A lysine at the end of a helix stands out in this site on the HigA family addiction module antidote protein from Omnitrophica bacterium. Beside it lie a hydrophobic patch and a row of glutamates. The binder is a 91-residue minibinder. All structures and outcomes described here are computed predictions, and none comes from an experiment.

Target sequence: MNEKMHPGELLLEELLERGYIPNDFAEQFGLDPQVVLDLCKKESSIDSDLADKLAASLGTSSALWMNLQKSFDEKRMPGDIGC

Starting binder: SALAAAAASEEEADFMLEFLTLIMKFRQIKKSPKKKGKKEILKELRKELKKKLRKIIEKGILERFLESYSSRLRKRIERRVKEIEEELKAQ

Predicted starting complex, target first:
Amino acid sequence: MNEKMHPGELLLEELLERGYIPNDFAEQFGLDPQVVLDLCKKESSIDSDLADKLAASLGTSSALWMNLQKSFDEKRMPGDIGC
Amino acid sequence: SALAAAAASEEEADFMLEFLTLIMKFRQIKKSPKKKGKKEILKELRKELKKKLRKIIEKGILERFLESYSSRLRKRIERRVKEIEEELKAQ
Repeated sequence: MNEKMHPGELLLEELLERGYIPNDFAEQFGLDPQVVLDLCKKESSIDSDLADKLAASLGTSSALWMNLQKSFDEKRMPGDIGC
Repeated sequence: SALAAAAASEEEADFMLEFLTLIMKFRQIKKSPKKKGKKEILKELRKELKKKLRKIIEKGILERFLESYSSRLRKRIERRVKEIEEELKAQ
């Protein structure tokens, strides 16, 4: 648990493991394709609405996604690469 | 910016995600039982995959893309890329 994992890393891993095409995944579950791509690139954050949609689509809890986001935000170091 | 050399640009990251998407599409179609036009579709996907893979290698995009990811996810992506690379050589 020492490594901070952006929730987008988990999302990308799940899409790869399940064989989901990101744009088709987004369309199938009512997500903005750009939001899905931005998450996979670790360029956006998950709010509760998005967490609910990810949970429903992937069969996880919403808390999983929110806890990952919260943990990532809380352990971010000064001078972290924000790009 | 020169500091972005530690990570892929937005355009490079988009290119990598497109490549990974094509890999997943290729694997999905290859696993599909008897799909109409399957061989022709796979032939076109191989051409596109070869083209993208060449650019990724020539410009070092994969390494920059993976720089910000955990060791676990990096290894999974590298495995997928290696598998498709071998697939493309066999054909």

At the start, binder helix 1 surrounds that lysine, target K41, with E10, A13, D14 and L17, then runs across target L16, I21 and P22. The binder loop S68–S70 hydrogen-bonds to target E9, C40 and K42, while R72 and R76 in helix 4 pair with target E13 and E17. Replacements always refer to the binder.

## Variant 1

The predicted effect of E10Y + R72E on affinity is strongly detrimental. Binder E10 and R72 originally form salt bridges with target K41 and E13, respectively, and the variant has no reliable bound arrangement. Removing both bridges and putting an acid near E13 plausibly accounts for this, though the two effects cannot be separated. The starting design stays.

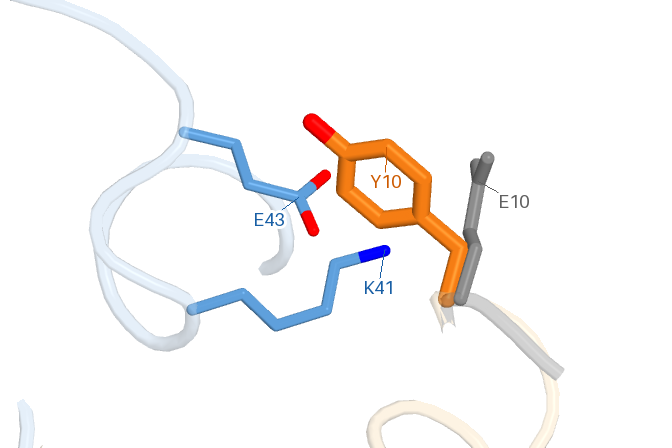
E10Y near target K41 and E43, with the variant laid onto the earlier pose, the old side chain gray, the new one orange and target residues blue. These views use one predicted model apiece and draw its polar contacts as dashes; the description keeps to bonds found in a majority of the models.

## Variant 2

Carrying E10K + M24L, the binder is predicted to bind better than the starting design. In helix 1, K10 turns a repulsion with target E43 into a salt bridge, while giving up the bridge to target K41, now a like charge. L24 keeps the contact with target L16 and exchanges P22 for G19 and I21. Either the charge pairing or the branched side chain's fit may help, and both replacements are carried forward.

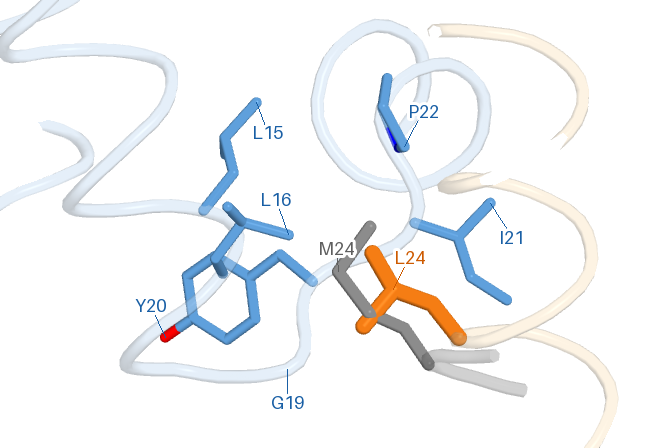
M24L beside target L16, G19, I21 and P22.

## Variant 3

Due to D14I + Y69F, the modelled interaction is severely undermined. Isoleucine cannot reproduce the salt bridge from binder D14 to target K41, and phenylalanine lacks the hydroxyl that presumably links loop residue Y69 to the backbone of target C40. The variant cannot be placed with confidence, so these losses are inferred from chemistry. Neither replacement is kept.

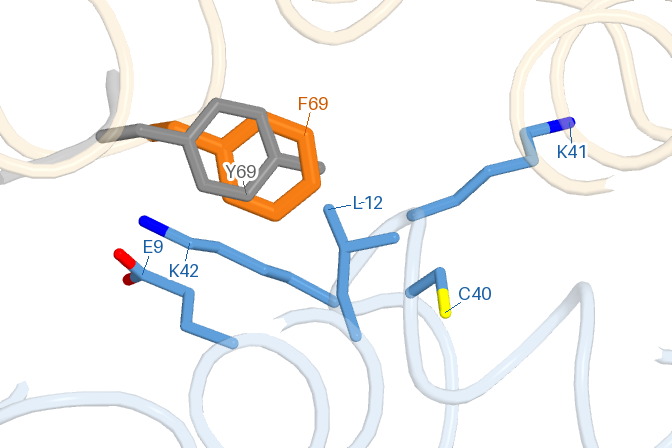
Y69F among target E9, L12, C40, K41 and K42.

## Variant 4

K10V + F65L is a predicted loss for binding. V10 only grazes target E43, where lysine forms a salt bridge, and L65 in helix 3 loses a faint contact with target L12. Binder L24 also stops packing against target L16. Any of these changes could contribute, and the pair is dropped.

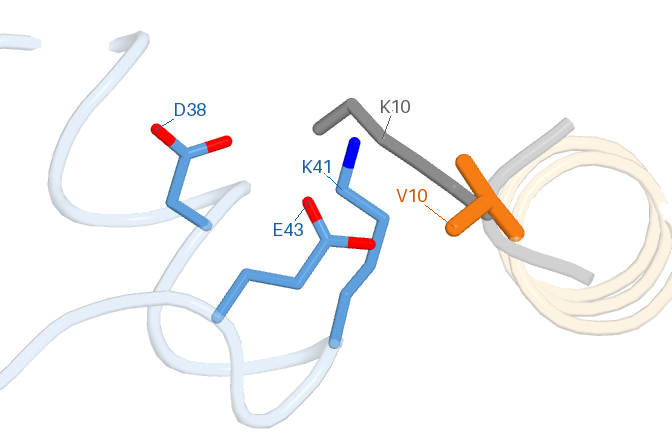
K10V near target D38, K41 and E43.

## Variant 5

The L17Y + Y69F variant's computed affinity appears far lower than that of the best design so far. Binder L17 normally nestles against target L37, C40 and K41, but here no dependable pose emerges. Tyrosine may be too bulky for that space. However, Y69F also occurs in variant 3, so the missing hydroxyl could explain both results. Both replacements are discarded.

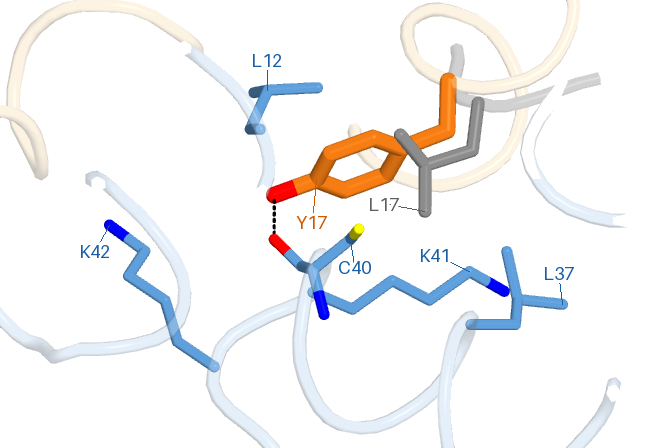
L17Y beside target L12, L37, C40 and K41.

## Variant 6

The expected effect of K10R + S68N + R76Y on affinity is detrimental. R10 forms salt bridges with target D38 and E43, and N68 retains its backbone hydrogen bond to target K42. The likelier cost lies in helix 4: Y76 abandons the salt bridge to target E17 and takes over the packing and hydrogen bonding that binder R80 had with target L16. None is retained.

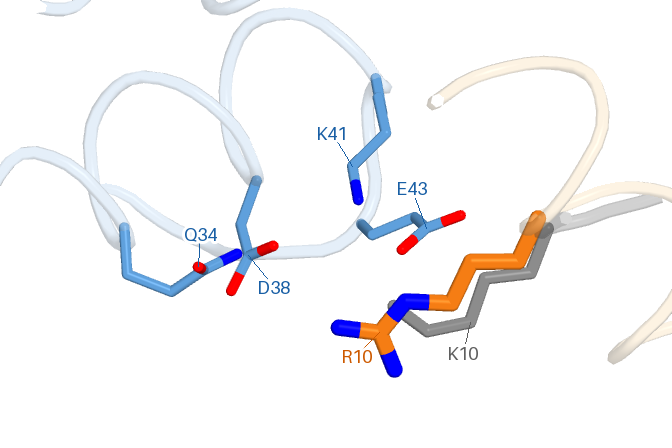
K10R near target Q34, D38, K41 and E43.

## Variant 7

With L73V + R80N, the binder is predicted to bind far better than the best design so far. Both helix 4 side chains shrink. V73 keeps target E9 but releases L12 and E13, while N80 loses the hydrogen bond to target L16 and only brushes that residue. Meanwhile, binder L20 gains packing against target L12 and L16. Less bulk may let helix 1 settle onto the hydrophobic patch, although the contacts alone hardly explain so large a gain. Both replacements are adopted.

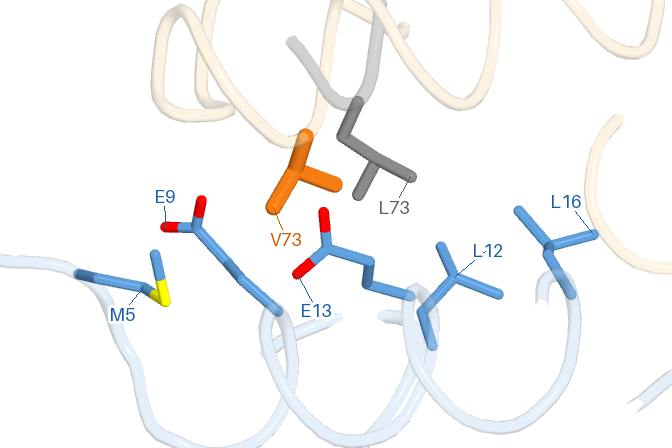
L73V among target M5, E9, L12, E13 and L16.

## Variant 8

Owing to L17Q + S68D + R72Y, the predicted interaction is greatly weakened. Q17 brings a polar amide into a packing position and loses target C40. D68 keeps the backbone bond to target K42, while Y72 still rests on target M5 but forfeits the salt bridge with E13. Poorer packing and lost charge pairing are both plausible causes, and the set is rejected.

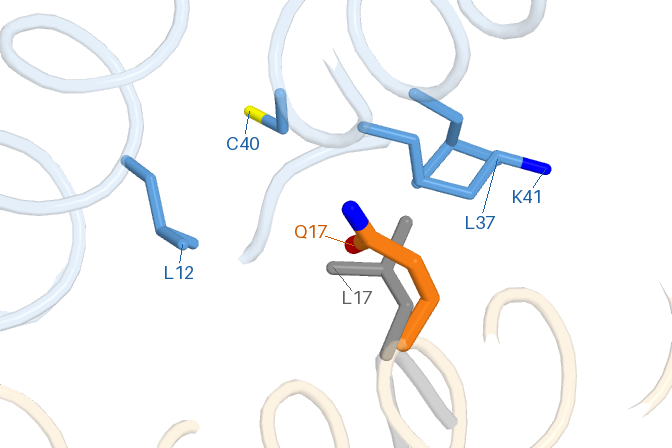
L17Q beside target L12, L37, C40 and K41.

## Variant 9

A5V + L17M + I23M is a modelled gain for binding. M17, nonpolar and flexible, packs against target C40 and K41 but no longer L37. M23 just reaches target L16, and V5 makes no lasting contact. Elsewhere, binder S71 gains a backbone hydrogen bond to target E3, while binder L20 loses its packing on target L12 and L16, as does binder Y69 on L12. These mixed changes identify no single cause. All three replacements are carried forward.

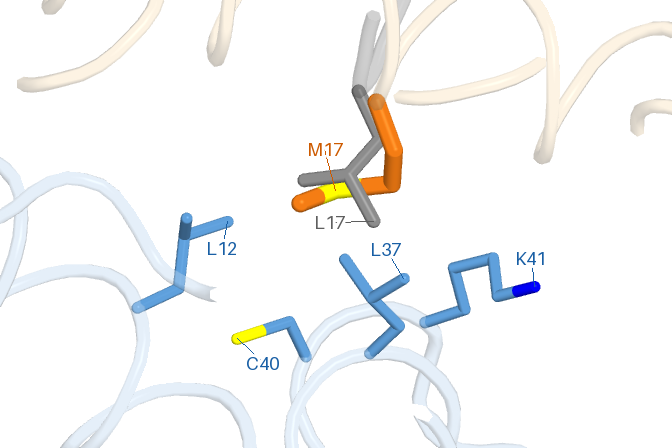
L17M beside target L12, L37, C40 and K41.

## Variant 10

The A6P + E44K variant's predicted affinity seems about the same as that of the best design so far. Position 6, in a loop, and position 44, in helix 2, have no steady hold on the target before or after, which probably explains their tolerance. Neither replacement is adopted.

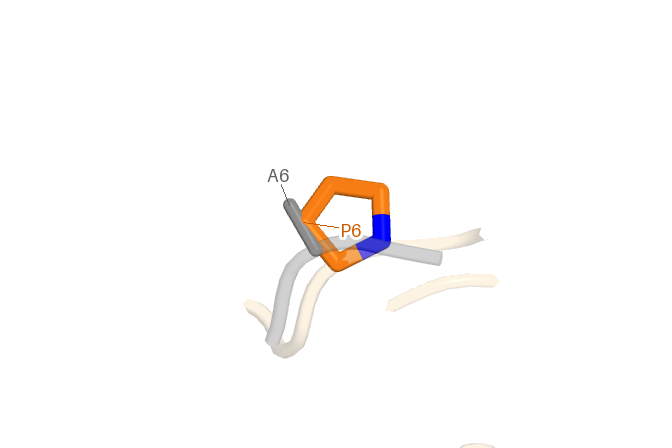
A6P, with no target residue close enough to be drawn.

## Variant 11

The computed effect of D14F + Q28H + R76W on affinity is strongly detrimental. F14 scarcely reaches target K41, losing the salt bridge, and H28 loses marginal contacts with target G19, I21 and D24. W76 lies against target E13, L16 and E17 and hydrogen-bonds to E17, but cannot form arginine's salt bridges. Together with variant 3, this suggests that binder D14 matters, without isolating it. The set is dropped.

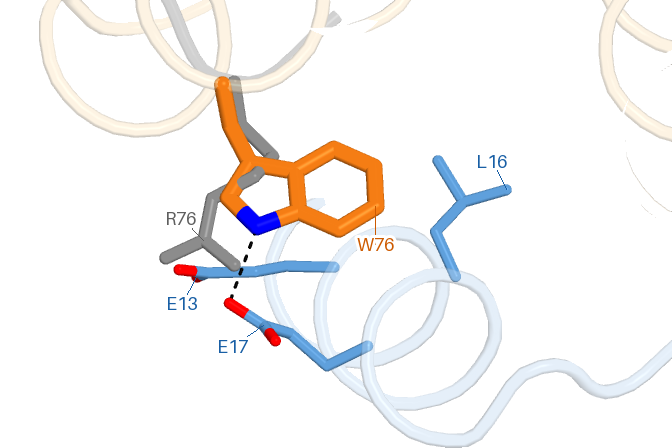
R76W beside target E13, L16 and E17.

## Variant 12

Carrying R72H + R76M, the binder is expected to bind much like the best design so far. H72 hydrogen-bonds to target E13, M76 packs against target E13 and L16, and binder S68 gains a hydrogen bond to target K42. The arginine salt bridges of helix 4 thus appear replaceable when other contacts compensate. The arginines nevertheless stay.

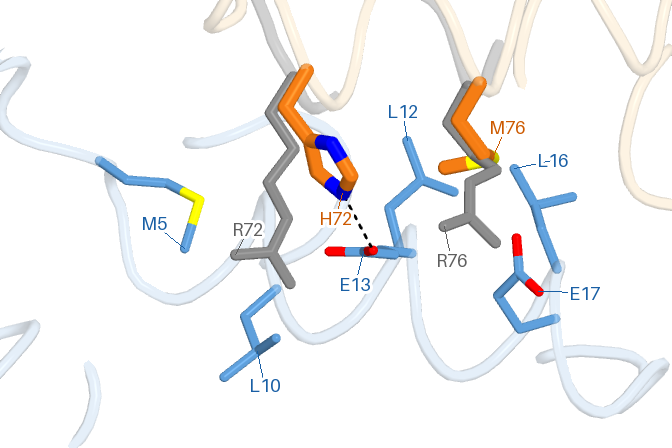
R76M and R72H near target M5, E13, L16 and E17.

## Variant 13

Due to L20Q + R72H, the modelled interaction is undermined. H72 again hydrogen-bonds to target E13, and Q20 in helix 1 skims target L12 and L16. Packing is lost between binder T21 and target P22, and between binder R76 and target E13. Since R72H is tolerated in variant 12, albeit alongside R76M, a polar amide facing leucines is the likelier liability. Neither is kept.

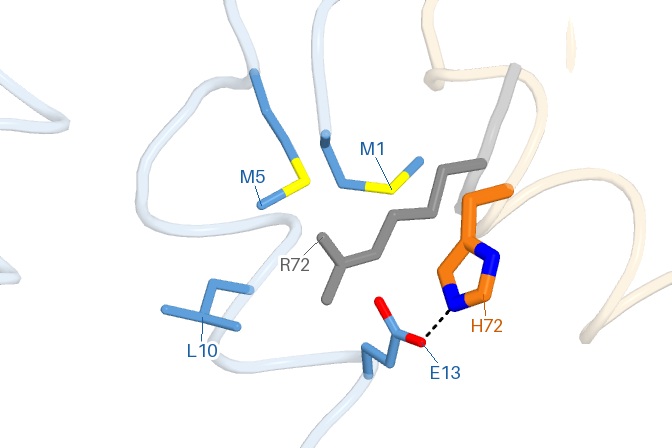
R72H near target M1, M5, L10 and E13.

## Variant 14

K10L + Q28M is predicted to be roughly binding-neutral. Binder L10 loses the salt bridge to target E43 but also sheds the repulsion with target K41, while M28 gains packing against target I21. These changes may offset one another, and a charge at position 10 seems dispensable in this setting. The best design so far is unchanged.

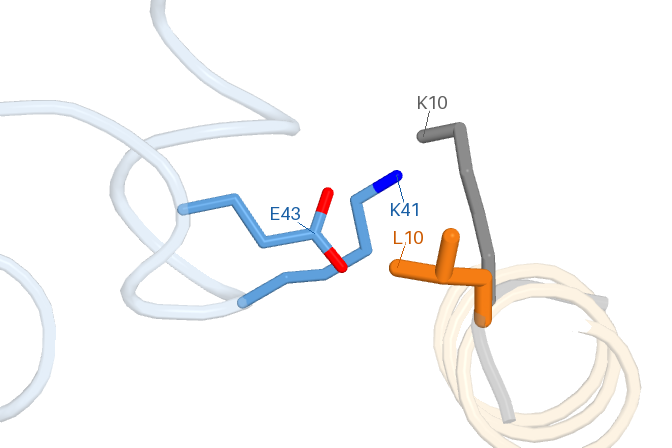
K10L near target K41 and E43.

## Variant 15

The L20G + V73K variant's modelled affinity appears far lower than that of the best design so far. Beforehand, binder L20 lightly touches target L12 and binder V73 packs against target E9; afterwards, no convincing complex forms. Glycine may destabilize helix 1 and remove hydrophobic support, while a long lysine may crowd the interface despite the nearby acids. Both are discarded.

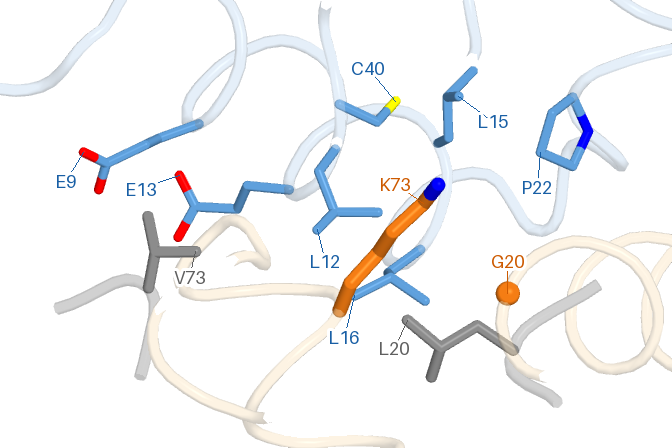
V73K and L20G, laid onto the earlier pose, near target E9, L12, E13 and L16.

## Variant 16

For A13N + S71R, essentially no effect on affinity is expected. N13 packs against target K41 as alanine does, and R71 loses serine's hydrogen bonds to target E3. Binder Y69 regains target L12, while binder T21 loses target P22. The bonds to E3 therefore seem nonessential. The pair is not adopted.

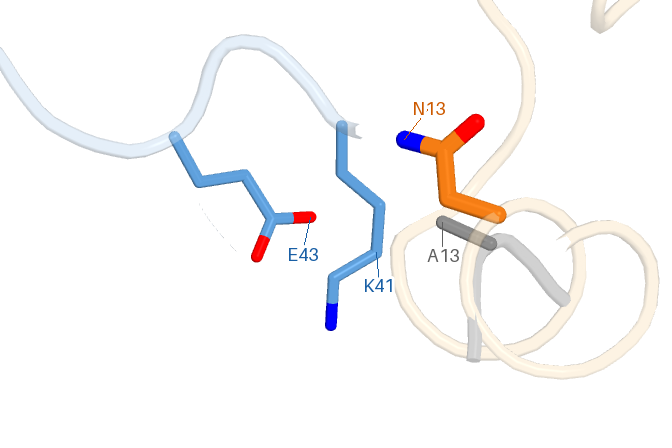
A13N near target K41 and E43.

## Variant 17

With Y69A + S71G, the binder is predicted to bind worse than the best design so far. A69 loses the hydrogen bond to target C40 and most contact with E9 and K42. G71 releases target E3, and binder S70 loses a hydrogen bond to target E9. New packing by binder L20 and R76 apparently does not compensate. Because variant 16 tolerates losing the E3 bonds, the missing tyrosine is the more probable cause. Neither replacement is kept.

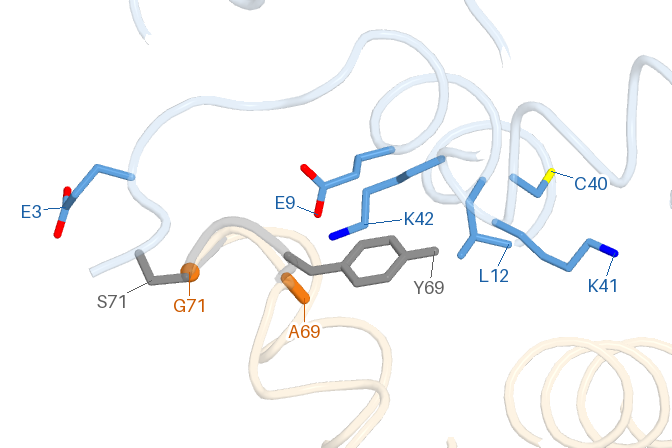
Y69A and S71G among target E3, E9, C40 and K42.

## The final design and what the predictions favor

The overall best is variant 9, predicted to bind far better than the start and modelled with a confident interface. It carries A5V + E10K + L17M + I23M + M24L + L73V + R80N.

Final binder: SALAVAAASKEEADFMMEFLTLMLKFRQIKKSPKKKGKKEILKELRKELKKKLRKIIEKGILERFLESYSSRVRKRIERNVKEIEEELKAQ

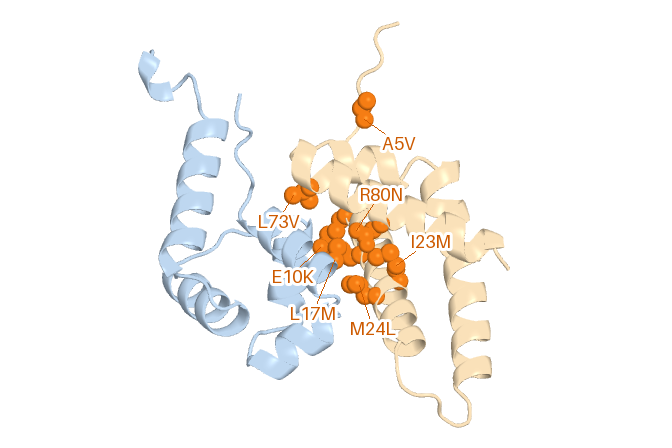
The final complex, with the target pale blue, the binder pale orange and side chains that differ from the start as orange spheres.

Because replacements always come in groups, preferences at single positions remain inferences. In helix 1, the predictions favor an acid at position 14 to pair with target K41, and methionine or leucine at 17 against target C40 and K41. They also favor leucines at 20 and 24, facing the patch formed by target L12, L16 and I21. In the loop, they favor Y69, with a ring for packing and a hydroxyl for the backbone of target C40, flanked by serines that hydrogen-bond to target K42 and E9.

In helix 4, the favored combination is the compact V73 and N80, with positions 72 and 76 engaging target E13 and its neighbors, either as two arginines or as histidine and methionine. Binder positions 10, 13, 28 and 71 allow some variation. The predictions argue against hydrophobic residues at 14, tyrosine or glutamine at 17, glycine or glutamine at 20, and removal of Y69. Glutamate or tyrosine at 72, lysine at 73 and large aromatic residues at 76 likewise occur only in designs predicted to bind worse.